Interviewer: The target is a YozE SAM-like domain-containing protein from Gammaproteobacteria: MNEKTERYADEMFPSDYESWRYCIEGKCGQSLTPEFLQARIAILGDPHHEESRRFASLYGEPWREQVLAWFQRAADEAR

The starting antibody Fv, numbered sequentially along each chain, is: VH: QVQLVQSGAEVKKPGSSVKVSCKASGGGFSLSLFHWVRQAPGQGLEWIGRILPLRGTTNYNQKFKGRATITADKSTSTAYMELSSLRSEDTAVYYCARSLFFFPDLFQYWGQGTLVTVSS VL: QIQLTQSPSSLSASVGDRVTITCSASSSISYIYWYQQKPGKAPKAWIYYTSILQSGVPSRFSGSGSGTDYTLTISSLQPEDFATYYCQQAQDDPVTFGGGTKVEIK

Designer: All structures and effects on binding here are predicted, not measured.

Interviewer: In what direction, if any, would VH L31Y move binding?

Designer: Predicted binding stays put. In CDR-H1, leucine rests against target Met12, Phe13 and Tyr59. Tyrosine gives up Met12 but keeps the others, along with the hydrogen bond from its backbone to Tyr59. The baseline keeps leucine.

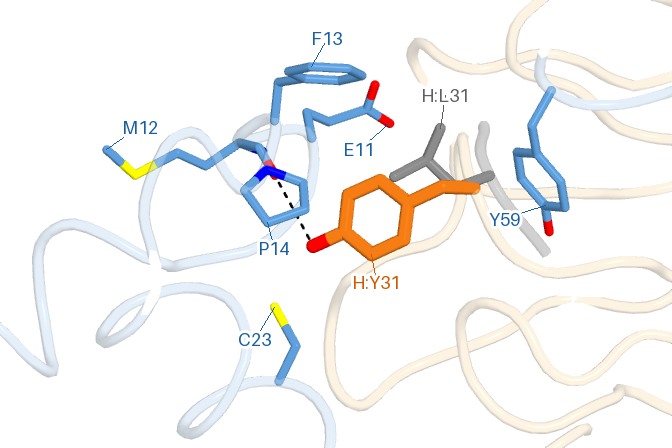
VH L31Y near target Met12, Phe13 and Tyr59, with the old side chain gray, the new one orange and target residues blue. Here and below, any dashes link polar atoms that lie close in one sampled model; a bond that most other predictions lack is treated as absent in the text.

Interviewer: Could VH R55I weaken the interaction?

Designer: Yes, it is predicted to weaken it greatly, so arginine stays. This CDR-H2 arginine hydrogen-bonds to the backbone of target Leu58. An isoleucine side chain cannot do that, which may explain the loss, though its placement is uncertain.

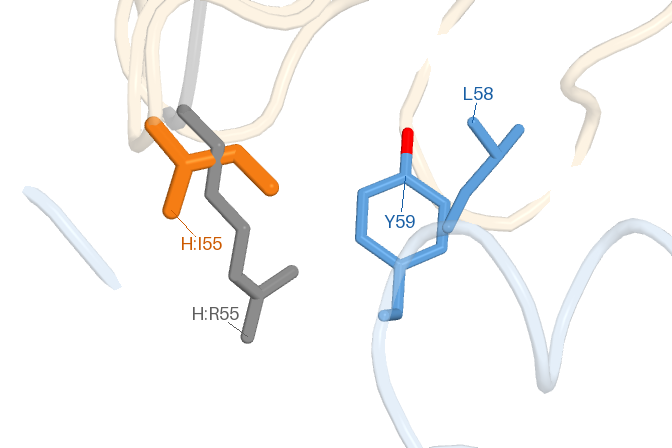
VH R55I beside target Leu58 and Tyr59.

Interviewer: What is your verdict on VH G28S: a help, a hindrance or neither?

Designer: A predicted help, and this mutant becomes the baseline. Glycine in CDR-H1 has no stable contact, whereas serine grazes target Asp10 and Glu11. Elsewhere, VH Leu54 gains target Phe13 and VH Phe101 loses target Phe55. A small hydroxyl group plausibly suits the acidic patch.

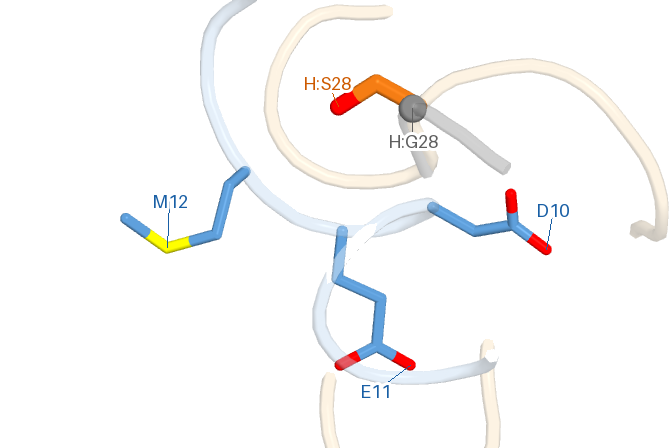
VH G28S beside target Asp10, Glu11 and Met12.

Interviewer: Can VH F101Y be regarded as beneficial?

Designer: Yes, the model favors it, and it joins the baseline. The CDR-H3 ring still nestles among target Pro14, Trp20, Tyr59 and Val67, and now touches Trp63 and hydrogen-bonds to Trp20. This largely aromatic pocket seems to have room for a polar tip.

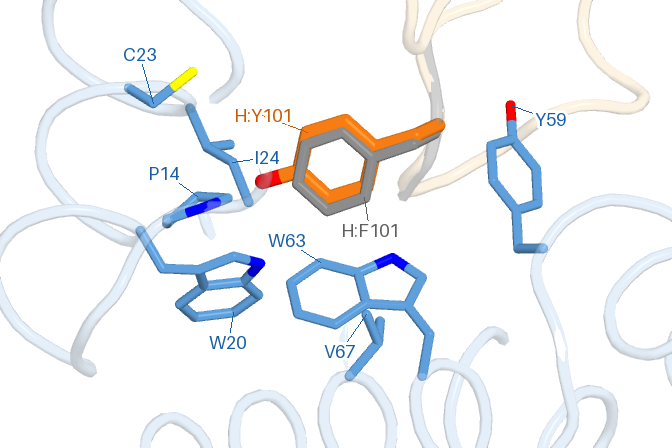
VH F101Y among target Pro14, Trp20, Tyr59, Trp63 and Val67.

Interviewer: Which way, if any, would VH L100F move binding?

Designer: Upward, by prediction, so it is carried forward. Both side chains lie against target Cys28 from CDR-H3, and the broader ring may cover it better. VH Val2 also meets that cysteine, and VH Ser30 reaches target Glu11.

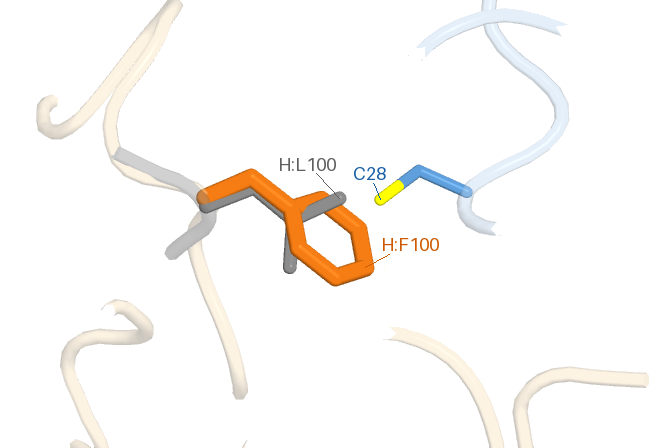
VH L100F beside target Cys28.

Interviewer: Could VL Q91H weaken the interaction?

Designer: Unlikely; predicted binding stays similar, and glutamine remains. This CDR-L3 position hydrogen-bonds to target Arg54 through its backbone, which histidine does too.

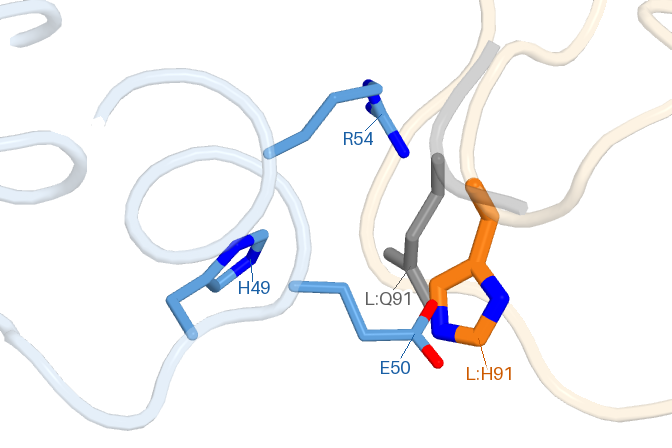
VL Q91H near target His49, Glu50 and Arg54.

Interviewer: Is VH S32I a help, a hindrance or neither?

Designer: A large predicted hindrance, so it is dropped. Either residue only brushes target Tyr59 from CDR-H1. However, VH Arg55 loses its bond to target Leu58, and VH Tyr101 trades target Trp20 and Tyr59 for Cys23 and Cys28. The branched bulk probably displaces neighboring loops.

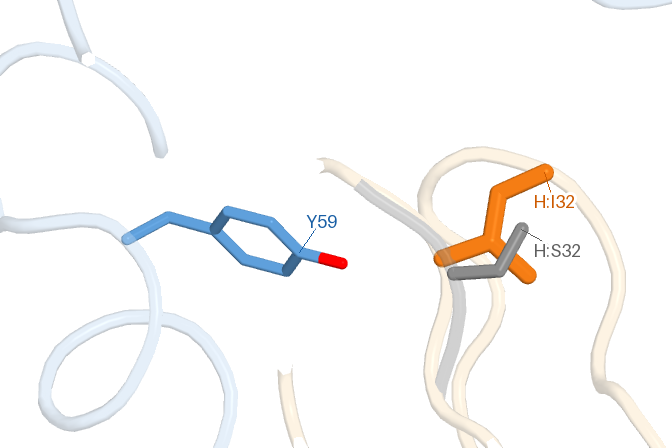
VH S32I beside target Tyr59.

Interviewer: Can VH Y101P be considered beneficial?

Designer: No, it is modelled as severely detrimental, and tyrosine stays. Proline touches target Cys23 and Cys28, abandoning Pro14, Trp20, Tyr59, Trp63 and Val67. It is presumably too short to fill that pocket, and may also constrain CDR-H3.

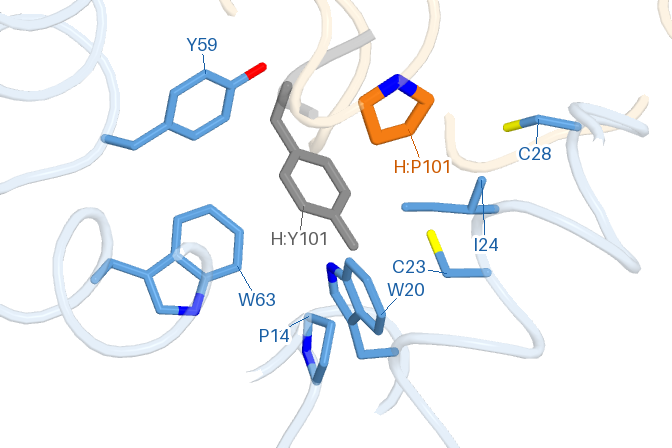
VH Y101P among target Pro14, Trp20, Cys23, Cys28 and Tyr59.

Interviewer: In what direction would VH L31I move binding?

Designer: Neither way, in the prediction, so leucine remains. Isoleucine preserves both the contact with target Phe13 and the bond from its own backbone to target Tyr59. As with tyrosine, the exact hydrophobic shape seems unimportant.

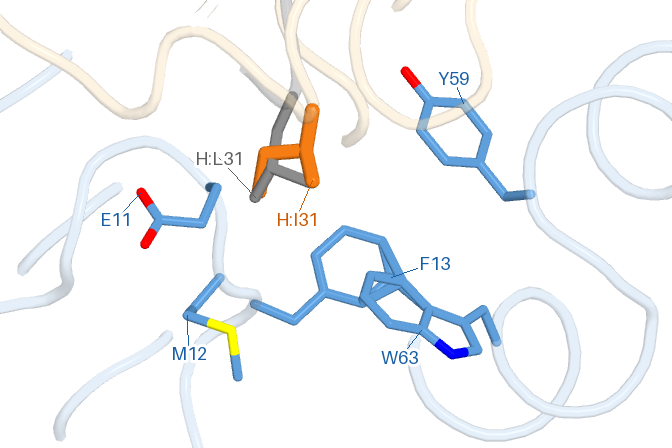
VH L31I near target Phe13 and Tyr59.

Interviewer: Could VL A90P weaken the interaction?

Designer: Unlikely; it is expected to stay similar, and the baseline stands. The CDR-L3 backbone still hydrogen-bonds to target Arg54, presumably through the carbonyl oxygen that proline also offers.

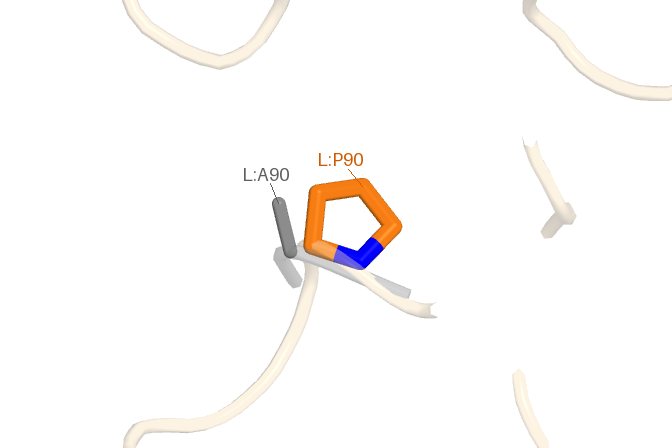
Close-up of VL A90P.

Interviewer: Your verdict on VL Y31H: help, hindrance or neither?

Designer: Neither, the model suggests, so tyrosine stays. In CDR-L1, it leans on target Ile43 and His49 and hydrogen-bonds to Glu51. Histidine merely skims these residues, so those contacts may contribute little.

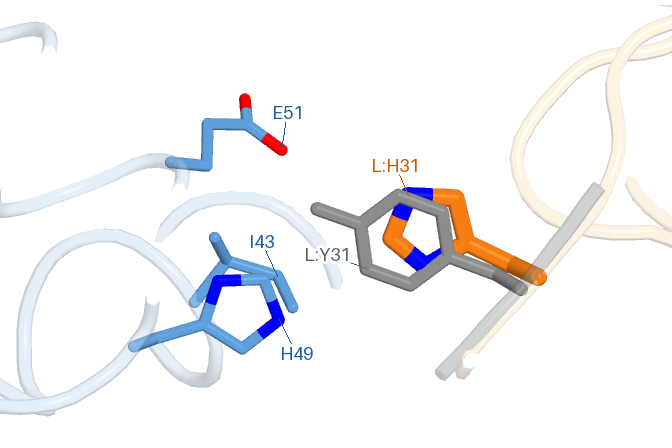
VL Y31H near target Ile43, His49 and Glu51.

Interviewer: Is VH S28L beneficial for engaging the target?

Designer: No, it is predicted to be inconsequential, and serine stays. In the current baseline, serine touches target Asp10 and hydrogen-bonds to its backbone. Leucine instead reaches target Met12 and Cys23, perhaps exchanging a polar contact for comparable hydrophobic ones.

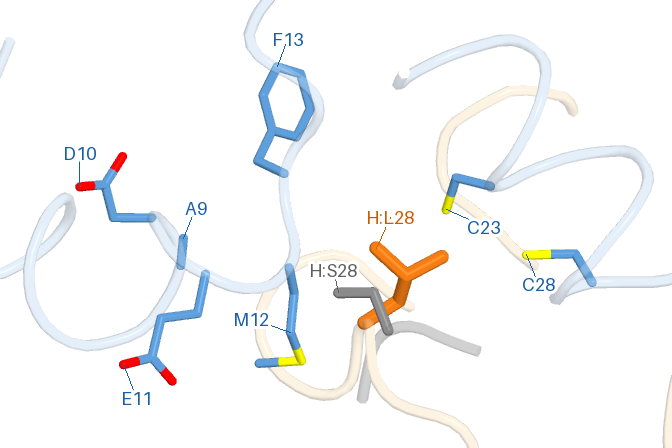
VH S28L near target Asp10, Met12 and Cys23.

Interviewer: Where, if anywhere, would VH F103T move binding?

Designer: Computed binding holds level, so the baseline is unchanged. This CDR-H3 phenylalanine contacts target Phe36 and Arg40, while threonine keeps only Phe36. Other contacts reshuffle and may compensate, but the ring appears dispensable.

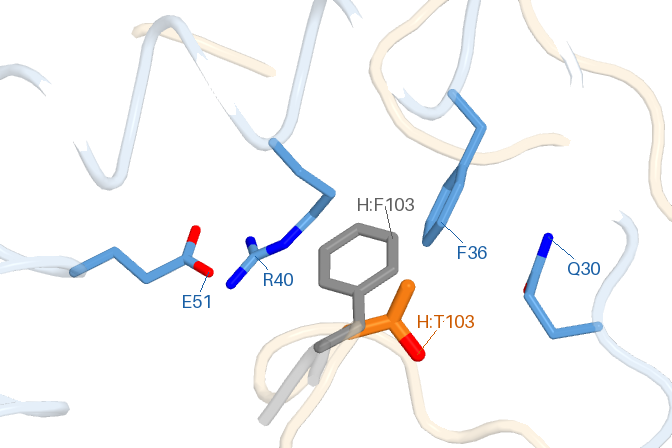
VH F103T near target Phe36 and Arg40.

Interviewer: Could VH F102L weaken the interaction?

Designer: Yes, sharply in the prediction, so phenylalanine stays. Its ring extends from CDR-H3 across target Ile24, Cys28, Gln30 and Phe36. Leucine retains only Ile24, plus the bond from its backbone to target Arg40. Hydrophobicity alone apparently cannot replace the ring's reach.

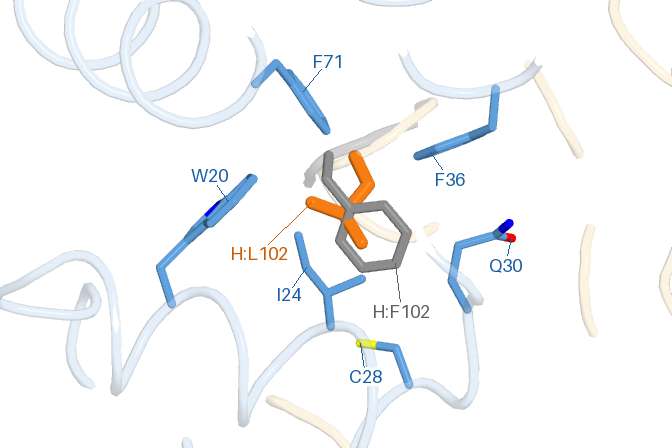
VH F102L among target Ile24, Cys28, Gln30 and Phe36.

Interviewer: Would you call VL Q91K a help, a hindrance or neither?

Designer: Neither, as modelled, and it is not adopted. Lysine keeps the backbone-mediated bond to target Arg54 and adds contact with Glu50, while VL Ser30 loses a hydrogen bond to target His49. Bringing opposite charges together does not guarantee a gain.

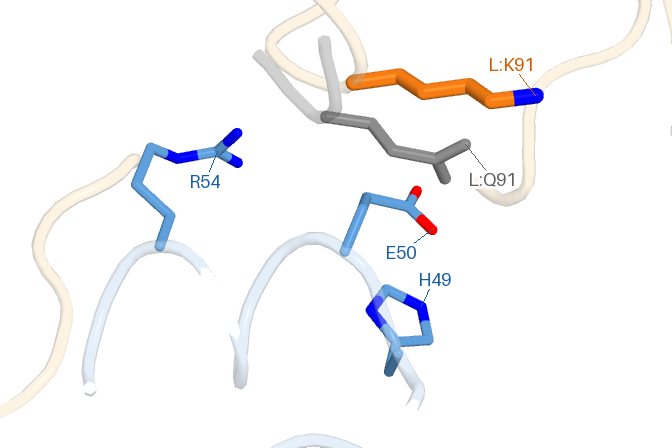
VL Q91K near target His49, Glu50 and Arg54.

Interviewer: Can VL Y31D be regarded as beneficial?

Designer: No, its predicted effect is negligible, and tyrosine remains. Aspartate gives up target Ile43, His49 and Glu51 without finding a lasting partner. Together with the histidine mutant, this suggests the position carries little of the interface.

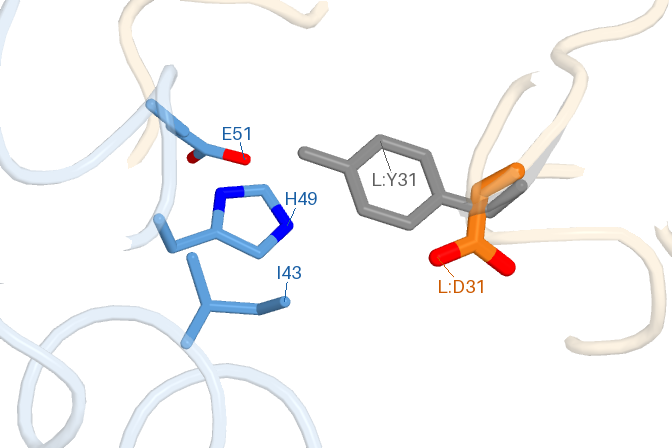
VL Y31D near target Ile43, His49 and Glu51.

Interviewer: In what direction, if any, would VL Y48W move binding?

Designer: Steeply downward, by prediction, so it is discarded. This framework tyrosine sits against target Phe36. Tryptophan adds Gln30, but the binding pose shifts and VH Tyr101 loses target Trp20. The larger ring may push the partners out of register.

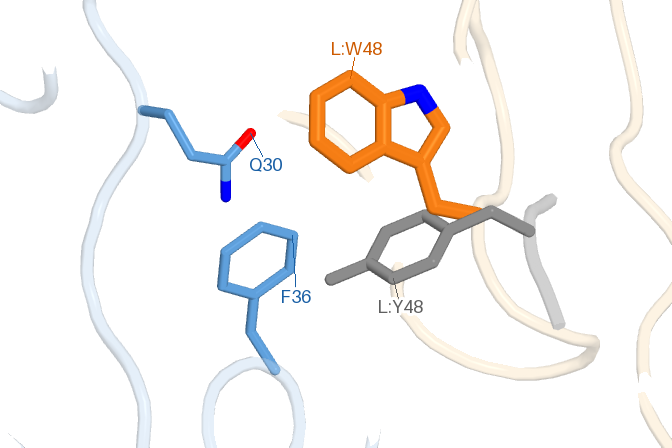
VL Y48W beside target Gln30 and Phe36.

Interviewer: Could VH P104W weaken the interaction?

Designer: Yes, a large loss is predicted, and proline stays. Tryptophan exchanges target Phe55 for Glu51, Arg54 and Leu58, while VL Ser30 and VL Tyr31 lose their hydrogen bonds to the target. Other mutants shed those bonds harmlessly, so crowding or an altered CDR-H3 shape seems a likelier cause.

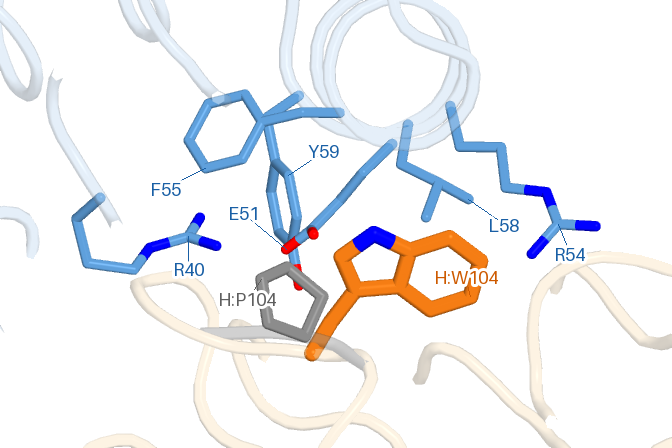
VH P104W near target Glu51, Arg54, Phe55 and Leu58.

Interviewer: Which design comes out best overall?

Designer: The one combining VH G28S, F101Y and L100F. It is predicted to bind far better than the start, with a confidently modelled interface: VH: QVQLVQSGAEVKKPGSSVKVSCKASGGSFSLSLFHWVRQAPGQGLEWIGRILPLRGTTNYNQKFKGRATITADKSTSTAYMELSSLRSEDTAVYYCARSFYFFPDLFQYWGQGTLVTVSS VL: QIQLTQSPSSLSASVGDRVTITCSASSSISYIYWYQQKPGKAPKAWIYYTSILQSGVPSRFSGSGSGTDYTLTISSLQPEDFATYYCQQAQDDPVTFGGGTKVEIK

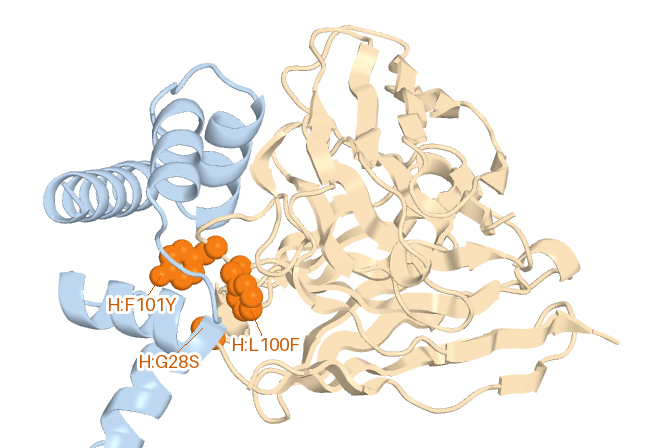
The final complex, with the target pale blue, the binder pale orange and the side chains from VH G28S, L100F and F101Y as orange spheres.

Interviewer: What does this target want from a binder?

Designer: The predictions favor an aromatic CDR-H3 core: VH Phe100 on target Cys28, VH Tyr101 in the pocket around target Trp20 and Tyr59, and VH Phe102 spanning target Ile24 and Phe36. The tyrosine's hydrogen bond to Trp20 is absent from the final model, so its fit may matter more.

Around that core, they favor VH Arg55 bonding to the backbone of target Leu58, compact VH Ser32 and VH Pro104, and serine or leucine over glycine at VH 28. VH 31 and 103 and VL 31, 90 and 91 tolerate the mutations tried, without predicted gain.

The predictions argue against removing the rings at VH 101 and 102, swapping VH Arg55 for a hydrophobic residue, or adding bulk at VH 32, VH 104 or VL 48, even when it creates new contacts.